A glutamate near the end of a helix stands out in this site, placing a negative charge beside a stretch of hydrophobic surface. It belongs to the HTH-type transcriptional activator hxlR from Bacteroidales, and the binder is a nanobody. Every structure and outcome here is computed: a predicted interface decides each comparison, with no assay behind it.

Target sequence: MNSLQLQENLKKYTRIEDCPIRNVLSRFSSKWAMLILCVLSENEATRFNTIGKAIPDISPKVLTETLKNLETDGLVRRKLYAEIPPRVEYSLTELGQSLIPILNNLISWAMDNSAYISKRKKKKSDIH

Starting nanobody: EVQLVESGGGLVQAGGSLRLSCVASGIDGNILGMAWYRQPPGNERDWVATIFLLTTKYADSVKGRFTVSRDNAKNTLYLQMNSLEPEDTATYYCWDLFRKIWGQGTLVTVSS

Here is the predicted structure of the unmutated complex.
């Protein structure tokens, strides 16, 4: 991206309501969204119950809401197969797949720094 | 029922090598992020290595000596342990980061 293109992009995002950080990243930055994206990256076409078993602490309500948001944002595809009984599968879209290396880097950073971050929280809590 | 079963532990002389396996059975789908932990006799369980997506991470004490890998076709996690030291003596556990389940452990004893 050249300097002129960068300046034009920054002008696009001068209003809070048009901010890509707030409008886009907040929708999939939750713990649950990240975990679901990871599950779908390691499994082609995956059923609801399979995702839920892979993340045992997610409630079915939260799983449903999060998958719906990810589908709406174009990161996850929901496909209904008209079988008896009906089969529903979830997968990453091309856009969703492009996000996985970025998510991997964020998680790798978190792993490298988790002990330091945990010690600072504990030290702050112990003061008083 | 989902289970993680470790194997490959045993007695080995210092400087030797050992390969541990952790087979995931009864899972619906592939193994995901997985880790190895170890518990030396009379001590707490310590993190050894993690494999997650495209990333592997190691505790400083095992870097360069241990290698984690996985075979998704067999739903199996491996830990290759080289240049073993008596301080590596422990029960080794695998842990599924997503499903939050432990294996039962396999004992590794390194004699001097």
């Amino acid at each position: 991206m050249n300097s002129l293109q960068l300046q034009e992009n920054l002008k696009k995002y001068t209003r809070i309501e048009d901010c890509p950080i707030r409008n886009v990243l907040s929708r999939f930055s939750s713990k649950w969204a990240m975990l679901i994206l990871c599950v779908l990256s390691e499994n082609e076409a995956t059923r609801f119950n399979t995702i839920g078993k892979a993340i045992p602490d997610i409630s079915p309500k939260v799983l449903t809401e999060t998958l719906k948001n990810l589908e709406t944002d174009g990161l996850v595809r929901r496909k209904l197969y008209a079988e008896i009984p009906p089969r529903v599968e979830y997968s990453l879209t091309e856009l969703g797949q492009s996000l996985i290396p970025i998510l991997n880097n964020l998680i790798s950073w978190a792993m490298d720094n988790s002990a330091y971050i945990s010690k600072r929280k504990k030290k702050k809590s112990d003061i008083h | 029922e989902v289970q993680l079963v470790e194997s490959g532990g045993g007695l080995v002389q210092a400087g030797g090598s050992l390969r541990l396996s952790c087979v995931a059975s009864g899972i619906d789908g592939n193994i995901l992020g997985m880790a190895w932990y170890r518990q030396p006799p009379g001590n707490e369980r310590d993190w050894v290595a993690t494999i997650f997506l495209l990333t592997t991470k190691y505790a400083d004490s095992v870097k360069g000596r241990f290698t984690v890998s996985r075979d998704n076709a067999k739903n199996t996690l491996y830990l290759q342990m080289n240049s073993l030291e008596p301080e590596d003596t422990a029960t080794y556990y695998c842990w599924d980061l997503f499903r939050k389940i432990w294996g039962q452990g396999t004992l590794v004893t390194v004699s001097s």

Numbering runs sequentially along each chain, without an antibody scheme. Target residues are marked as such, and all others are the binder's.

The glutamate is target E42, which forms a salt bridge with framework R70 in the starting model. CDR1 lies over target V39, E42, N43 and T50. CDR2 reaches the helix bearing target N104, I107, S108, M111 and D112, while CDR3 meets target L35, C38, V39, A54 and D57. Each trial modifies the best design so far, called the reference, and is compared with it.

## Trial 1: position 30

N30->Y, in CDR1, makes predicted affinity fall sharply. N30 hydrogen-bonds to the backbone of target E42 and, through its own backbone, to target N43. The tyrosine variant cannot be placed reliably on the target, so its contacts are unknown. The ring may be too large for this spot at the helix end.

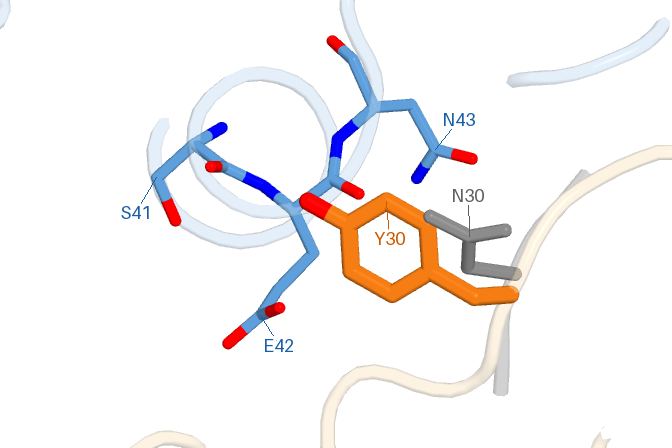
N30->Y laid onto the reference pose near target S41, E42 and N43, with the old side chain gray, the new one orange and target residues blue. In every panel, a dashed line is a polar contact in that particular model; some don't hold up in repeat predictions, and the text doesn't count them.

## Trial 2: positions 29 and 30

G29->N with N30->Q greatly underperforms in silico. G29 only grazes target N43 and T50, and the model finds no dependable binding mode for the variant. Glutamine keeps the amide of N30 but holds it farther out, and replacing glycine restricts the loop backbone. Either could unsettle CDR1.

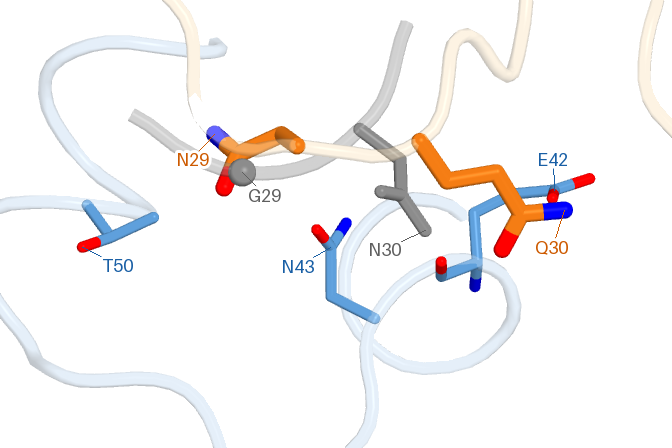
G29->N and N30->Q laid onto the reference pose beside target E42, N43 and T50.

## Trial 3: positions 30, 50 and 55

N30->Y returns alongside T50->N and T55->N in CDR2, and the calculation strongly disfavors the set. In the reference, binder T50 brushes target M111 and T55 hydrogen-bonds to target N104. The variant's placement is again uncertain. Since the tyrosine has that effect alone, little can be learned about the asparagines.

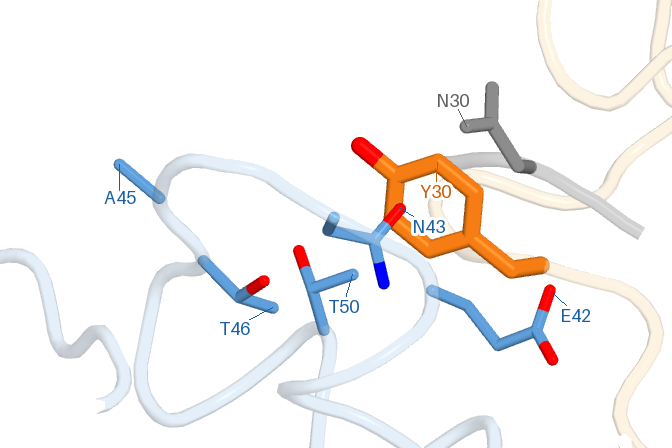
N30->Y with target E42, N43, T46 and T50.

## Trial 4: positions 28 and 53

With D28->H in CDR1 and L53->Q in CDR2, predicted binding is reduced. D28 rests against target T50 and hydrogen-bonds to it, whereas histidine hardly reaches it. L53 lies against target E42 and N104; glutamine stays against target N104 and hydrogen-bonds to it and to target S41.

Meanwhile, the L54 backbone and T55 lose their hydrogen bonds to target N104, although T55 gains contact with target M111. The glutamine may simply displace existing partners, but its effect cannot be separated from the histidine's.

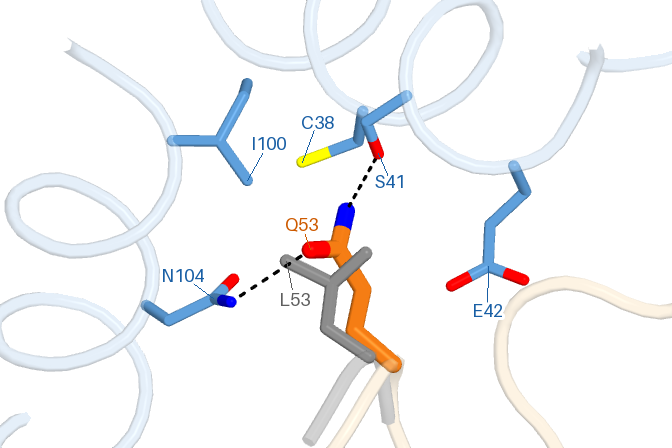
L53->Q among target C38, S41, E42 and N104.

## Trial 5: positions 53 and 98

L53->S, paired with F98->L in CDR3, raises predicted affinity. Serine sits against target C38 and hydrogen-bonds to target E42, a natural pairing of hydroxyl and carboxylate. L98 gives up the phenylalanine's contacts with target L35, C38 and V39 and meets target P56.

CDR1 adjusts too. D28 leaves target T50 for a salt bridge with target K53, L32 gains target C38, and N30 loses its bond to the backbone of target E42. The smaller side chains may let the nanobody settle differently. Both substitutions enter the reference, with the credit shared.

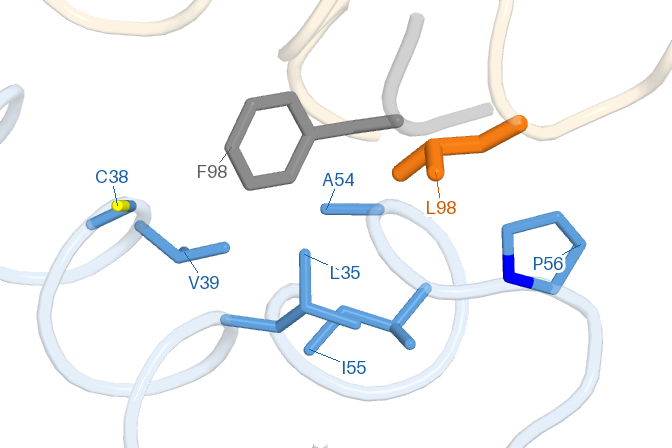
F98->L with target L35, C38, V39 and P56.

## Trial 6: positions 29, 32 and 57

Predicted affinity is much lower for G29->S and L32->I in CDR1 combined with K57->W in CDR2. Serine, like glycine, only skims the target. Isoleucine keeps the leucine's contacts with target C38 and V39 and adds target E42.

K57 lies along target S108 and M111, hydrogen-bonding to the former and forming a salt bridge with target D112. Tryptophan covers the same stretch plus target I107 and hydrogen-bonds to target D112, but it has no charge. D28 also abandons target K53 for target T50. The lost salt bridges plausibly outweigh the added surface.

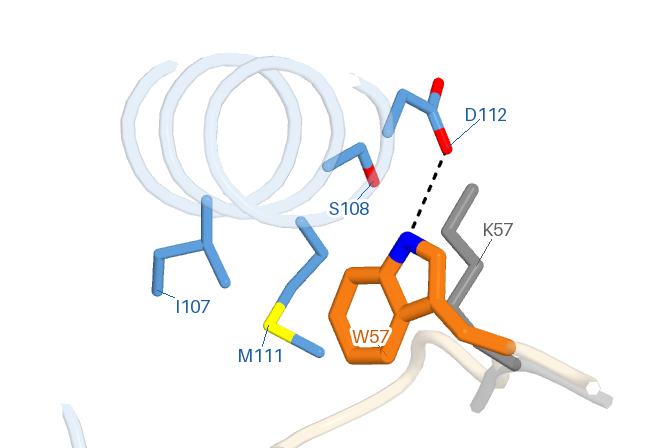
K57->W against target I107, S108, M111 and D112.

## Trial 7: positions 50, 53 and 98

The combination of T50->Y, S53->G and L98->R is heavily disfavored by the calculation. No trustworthy complex emerges, so explanations rest on the old contacts. Glycine removes the hydroxyl that binds target E42, tyrosine adds bulk where binder T50 meets target M111, and arginine brings a charge to the nonpolar contact with target P56.

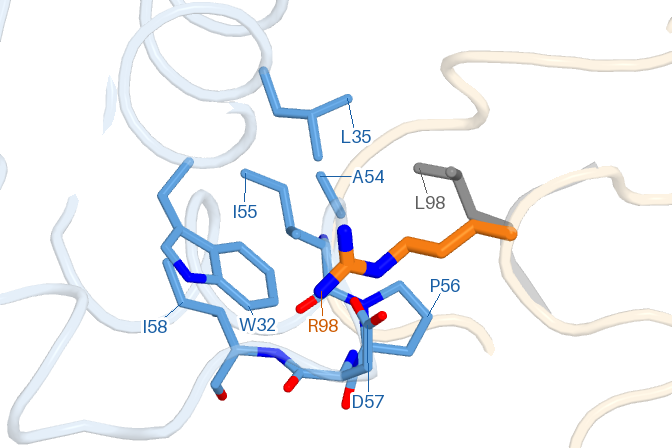
L98->R laid onto the reference pose near target L35, P56 and D57.

## Trial 8: positions 30, 54 and 97

N30->I, L54->Q in CDR2 and L97->S in CDR3 together outperform the reference in silico. Isoleucine trades a hydrogen bond to target N43 for packing against target V39, E42 and T50. Q54 hydrogen-bonds to target S41 and N104, where leucine merely leaned on the latter. Position 97 has no consistent contact in either form.

The likely gain is a better match on both sides of target E42, with a compact hydrophobe on one and an amide among polar groups on the other. No substitution is isolated, and all three are carried forward.

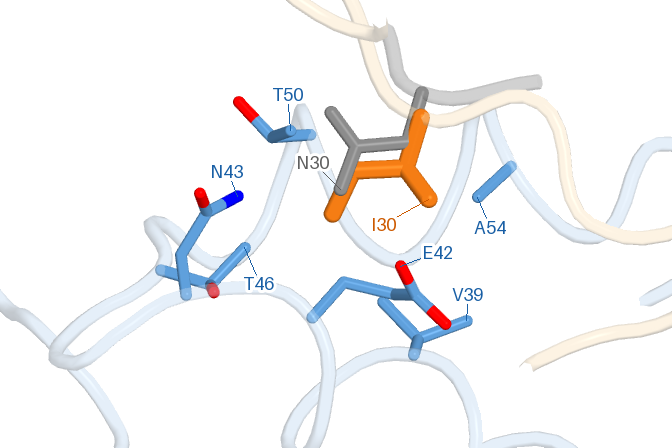
N30->I beside target V39, E42, N43 and T50.

## Trial 9: positions 29, 55 and 98

G29->P, T55->Y and L98->V bring a steep fall in predicted affinity. Proline loses the glycine's faint contact with target T50, while valine still meets target P56. Tyrosine keeps the threonine's contacts with target S108 and M111 and adds a hydrogen bond to target D112.

Elsewhere, D28 loses its salt bridge to target K53, I30 leaves target E42, and binder T50 leaves target M111. A stiffer CDR1 or a bulky ring in CDR2 could be shifting the fit.

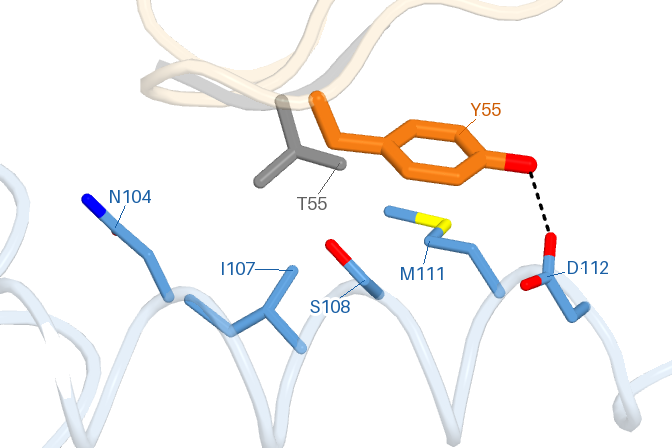
T55->Y with target S108, M111 and D112.

## Trial 10: positions 30, 32 and 98

Predicted binding is greatly reduced by I30->F, L32->F and L98->G. F30 touches target A54 in place of target V39, E42 and T50. F32 retains target C38 and V39 and adds target E42, while glycine leaves target P56 almost uncovered. The rings may fit poorly in CDR1, as tyrosine seems to at position 30, but the missing leucine in CDR3 could matter as much.

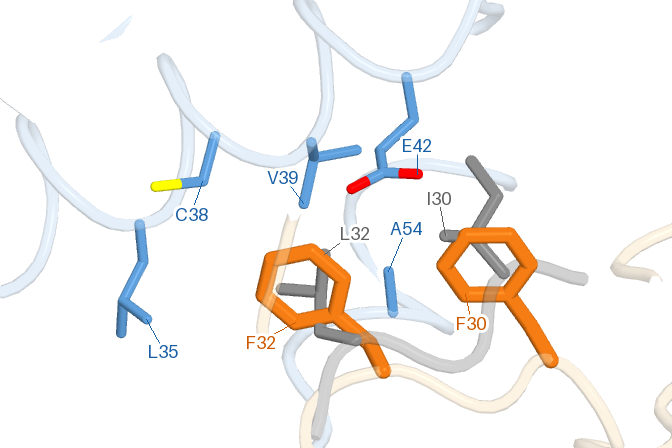
I30->F and L32->F near target C38, V39, E42 and A54, with the old binder laid onto the new pose.

## Trial 11: position 55

T55->V on its own improves predicted binding. In the reference, T55 rests on target S108 and M111 with no hydrogen bond to the target. Valine has nearly the same shape, with a methyl replacing the hydroxyl, and extends the contact to target N104 and I107. Exchanging an apparently unused polar group for nonpolar surface probably explains the gain. V55 joins the reference.

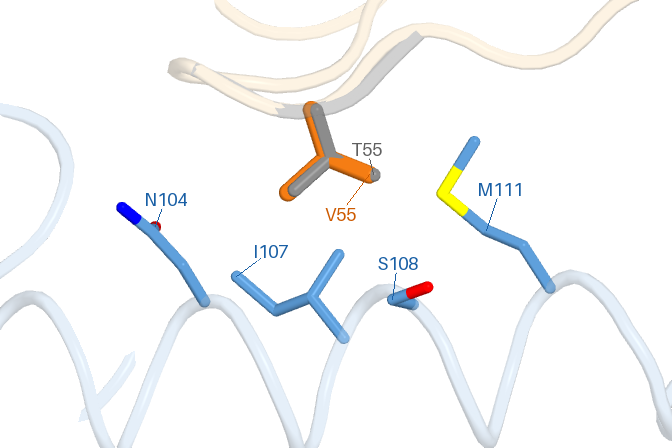
T55->V against target N104, I107, S108 and M111.

## Trial 12: positions 28, 52 and 99

The variant with D28->Q, F52->I in CDR2 and R99->F in CDR3 underperforms in silico. Glutamine still touches target K53 but cannot form the salt bridge. Phenylalanine at 99 stays on target P56 but loses the arginine's hydrogen bond to the backbone of target K53. F52 spans target L35 and I107, whereas the shorter isoleucine meets target I107 and M111. Each substitution surrenders something, and any could contribute.

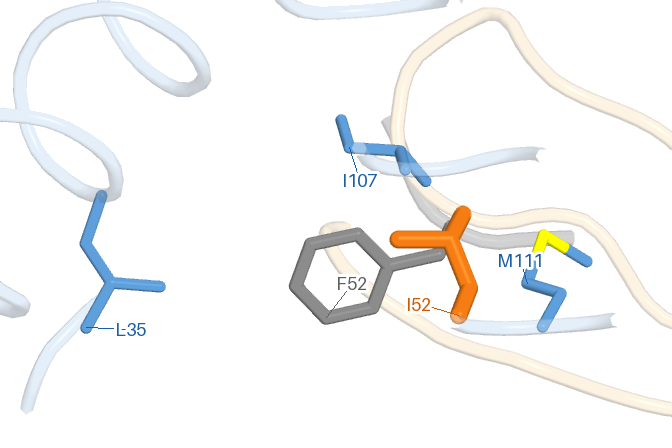
F52->I near target L35, I107 and M111.

## Trial 13: positions 32, 55 and 99

For L32->V, V55->Y and R99->E, predicted affinity is far lower. The model cannot settle on a binding arrangement. Valine shortens the side chain covering target C38 and V39, tyrosine may crowd the helix around target S108, and glutamate cannot donate the arginine's hydrogen bond to the backbone of target K53. Tyrosine at 55 again accompanies a large drop, though never as the sole substitution.

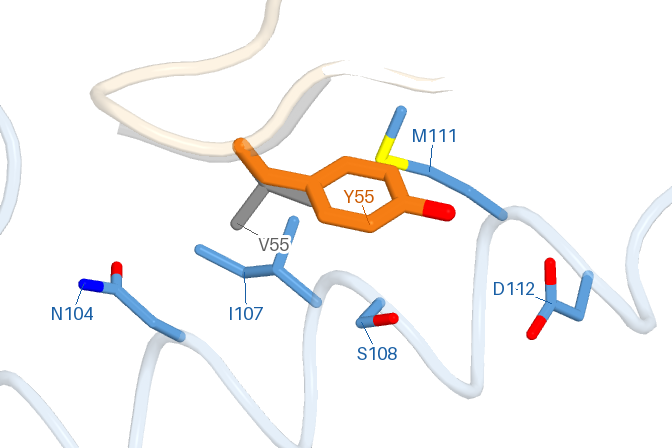
V55->Y laid onto the reference pose by target N104, I107, S108 and M111.

## Trial 14: position 32

L32->I alone leaves predicted binding essentially unchanged, and the reference keeps leucine. Isoleucine holds target V39 and lets go of target C38, apparently at little cost. This suggests that the drop in trial 6 came mainly from G29->S or K57->W, although the reference was different then.

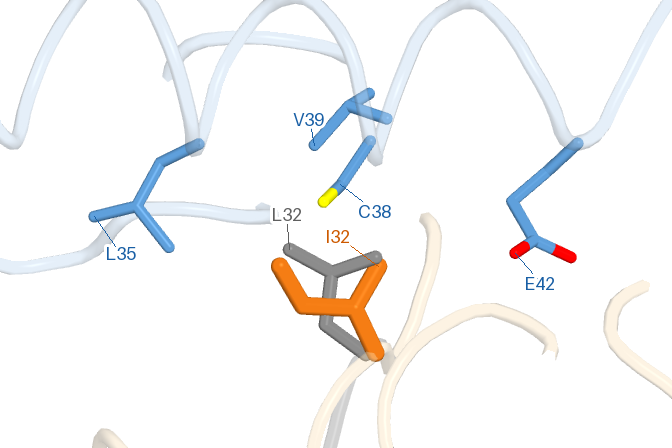
L32->I beside target L35, C38, V39 and E42.

## Trial 15: positions 52 and 57

F52->D with K57->E sends predicted affinity sharply down. The variant has no reliable placement, but the old contacts suggest why. Aspartate puts a charge where the ring meets hydrophobic target L35 and I107. Glutamate replaces the salt bridge to target D112 with likely repulsion.

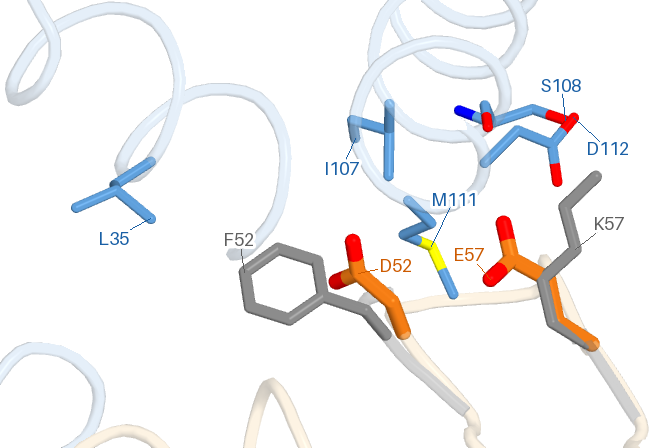
F52->D and K57->E laid onto the reference pose near target L35, I107 and D112.

## Trial 16: positions 30 and 98

Predicted affinity holds roughly level with I30->P and L98->M, so neither is carried forward. Proline keeps target T50 and exchanges target E42 for target A54. Methionine reaches beyond target P56 to target L35 and I55, while F52 loses target L35. Both positions may tolerate other nonpolar side chains, or a gain at one may mask a loss at the other.

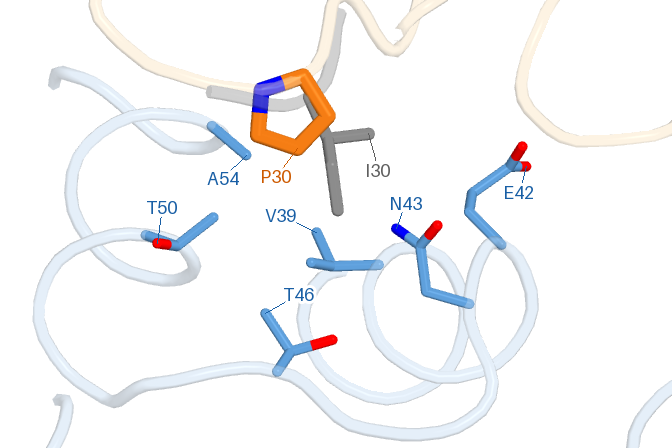
I30->P with target E42, T50 and A54.

## What the target asks for

The best design is the reference from trial 11, carrying N30->I, L53->S, L54->Q, T55->V, L97->S and F98->L. Its predicted binding is much improved over the start, and its modelled interface is moderately confident.

Final nanobody: EVQLVESGGGLVQAGGSLRLSCVASGIDGIILGMAWYRQPPGNERDWVATIFSQVTKYADSVKGRFTVSRDNAKNTLYLQMNSLEPEDTATYYCWDSLRKIWGQGTLVTVSS

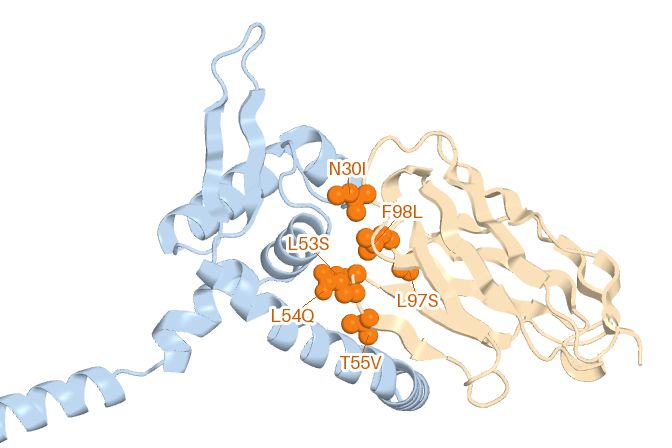
The final complex, with the target pale blue, the binder pale orange and side chains that differ from the start as orange spheres.

The predictions favor moderately sized nonpolar side chains over much of this site: isoleucine at 30 against target E42 and T50, leucine or isoleucine at 32 on target V39, and leucine at 98 on target P56. Valine at 55, along target N104, I107, S108 and M111, is the only gain isolated to one substitution. F52 supplies a ring between target L35 and I107.

Polar groups are favored where they have partners. Target E42 takes S53 and framework R70 and N72, while Q54 links target S41 and N104. At the edges, the preferred design pairs D28 with target K53, K57 with target D112, and R99 with the backbone of target K53.

The calculations argue against aromatic bulk at 30 and 55, charge at 52 or 98, replacing G29, and removing or reversing the edge charges. Apart from tyrosine at 30, these cautions come from combined substitutions and remain inferences.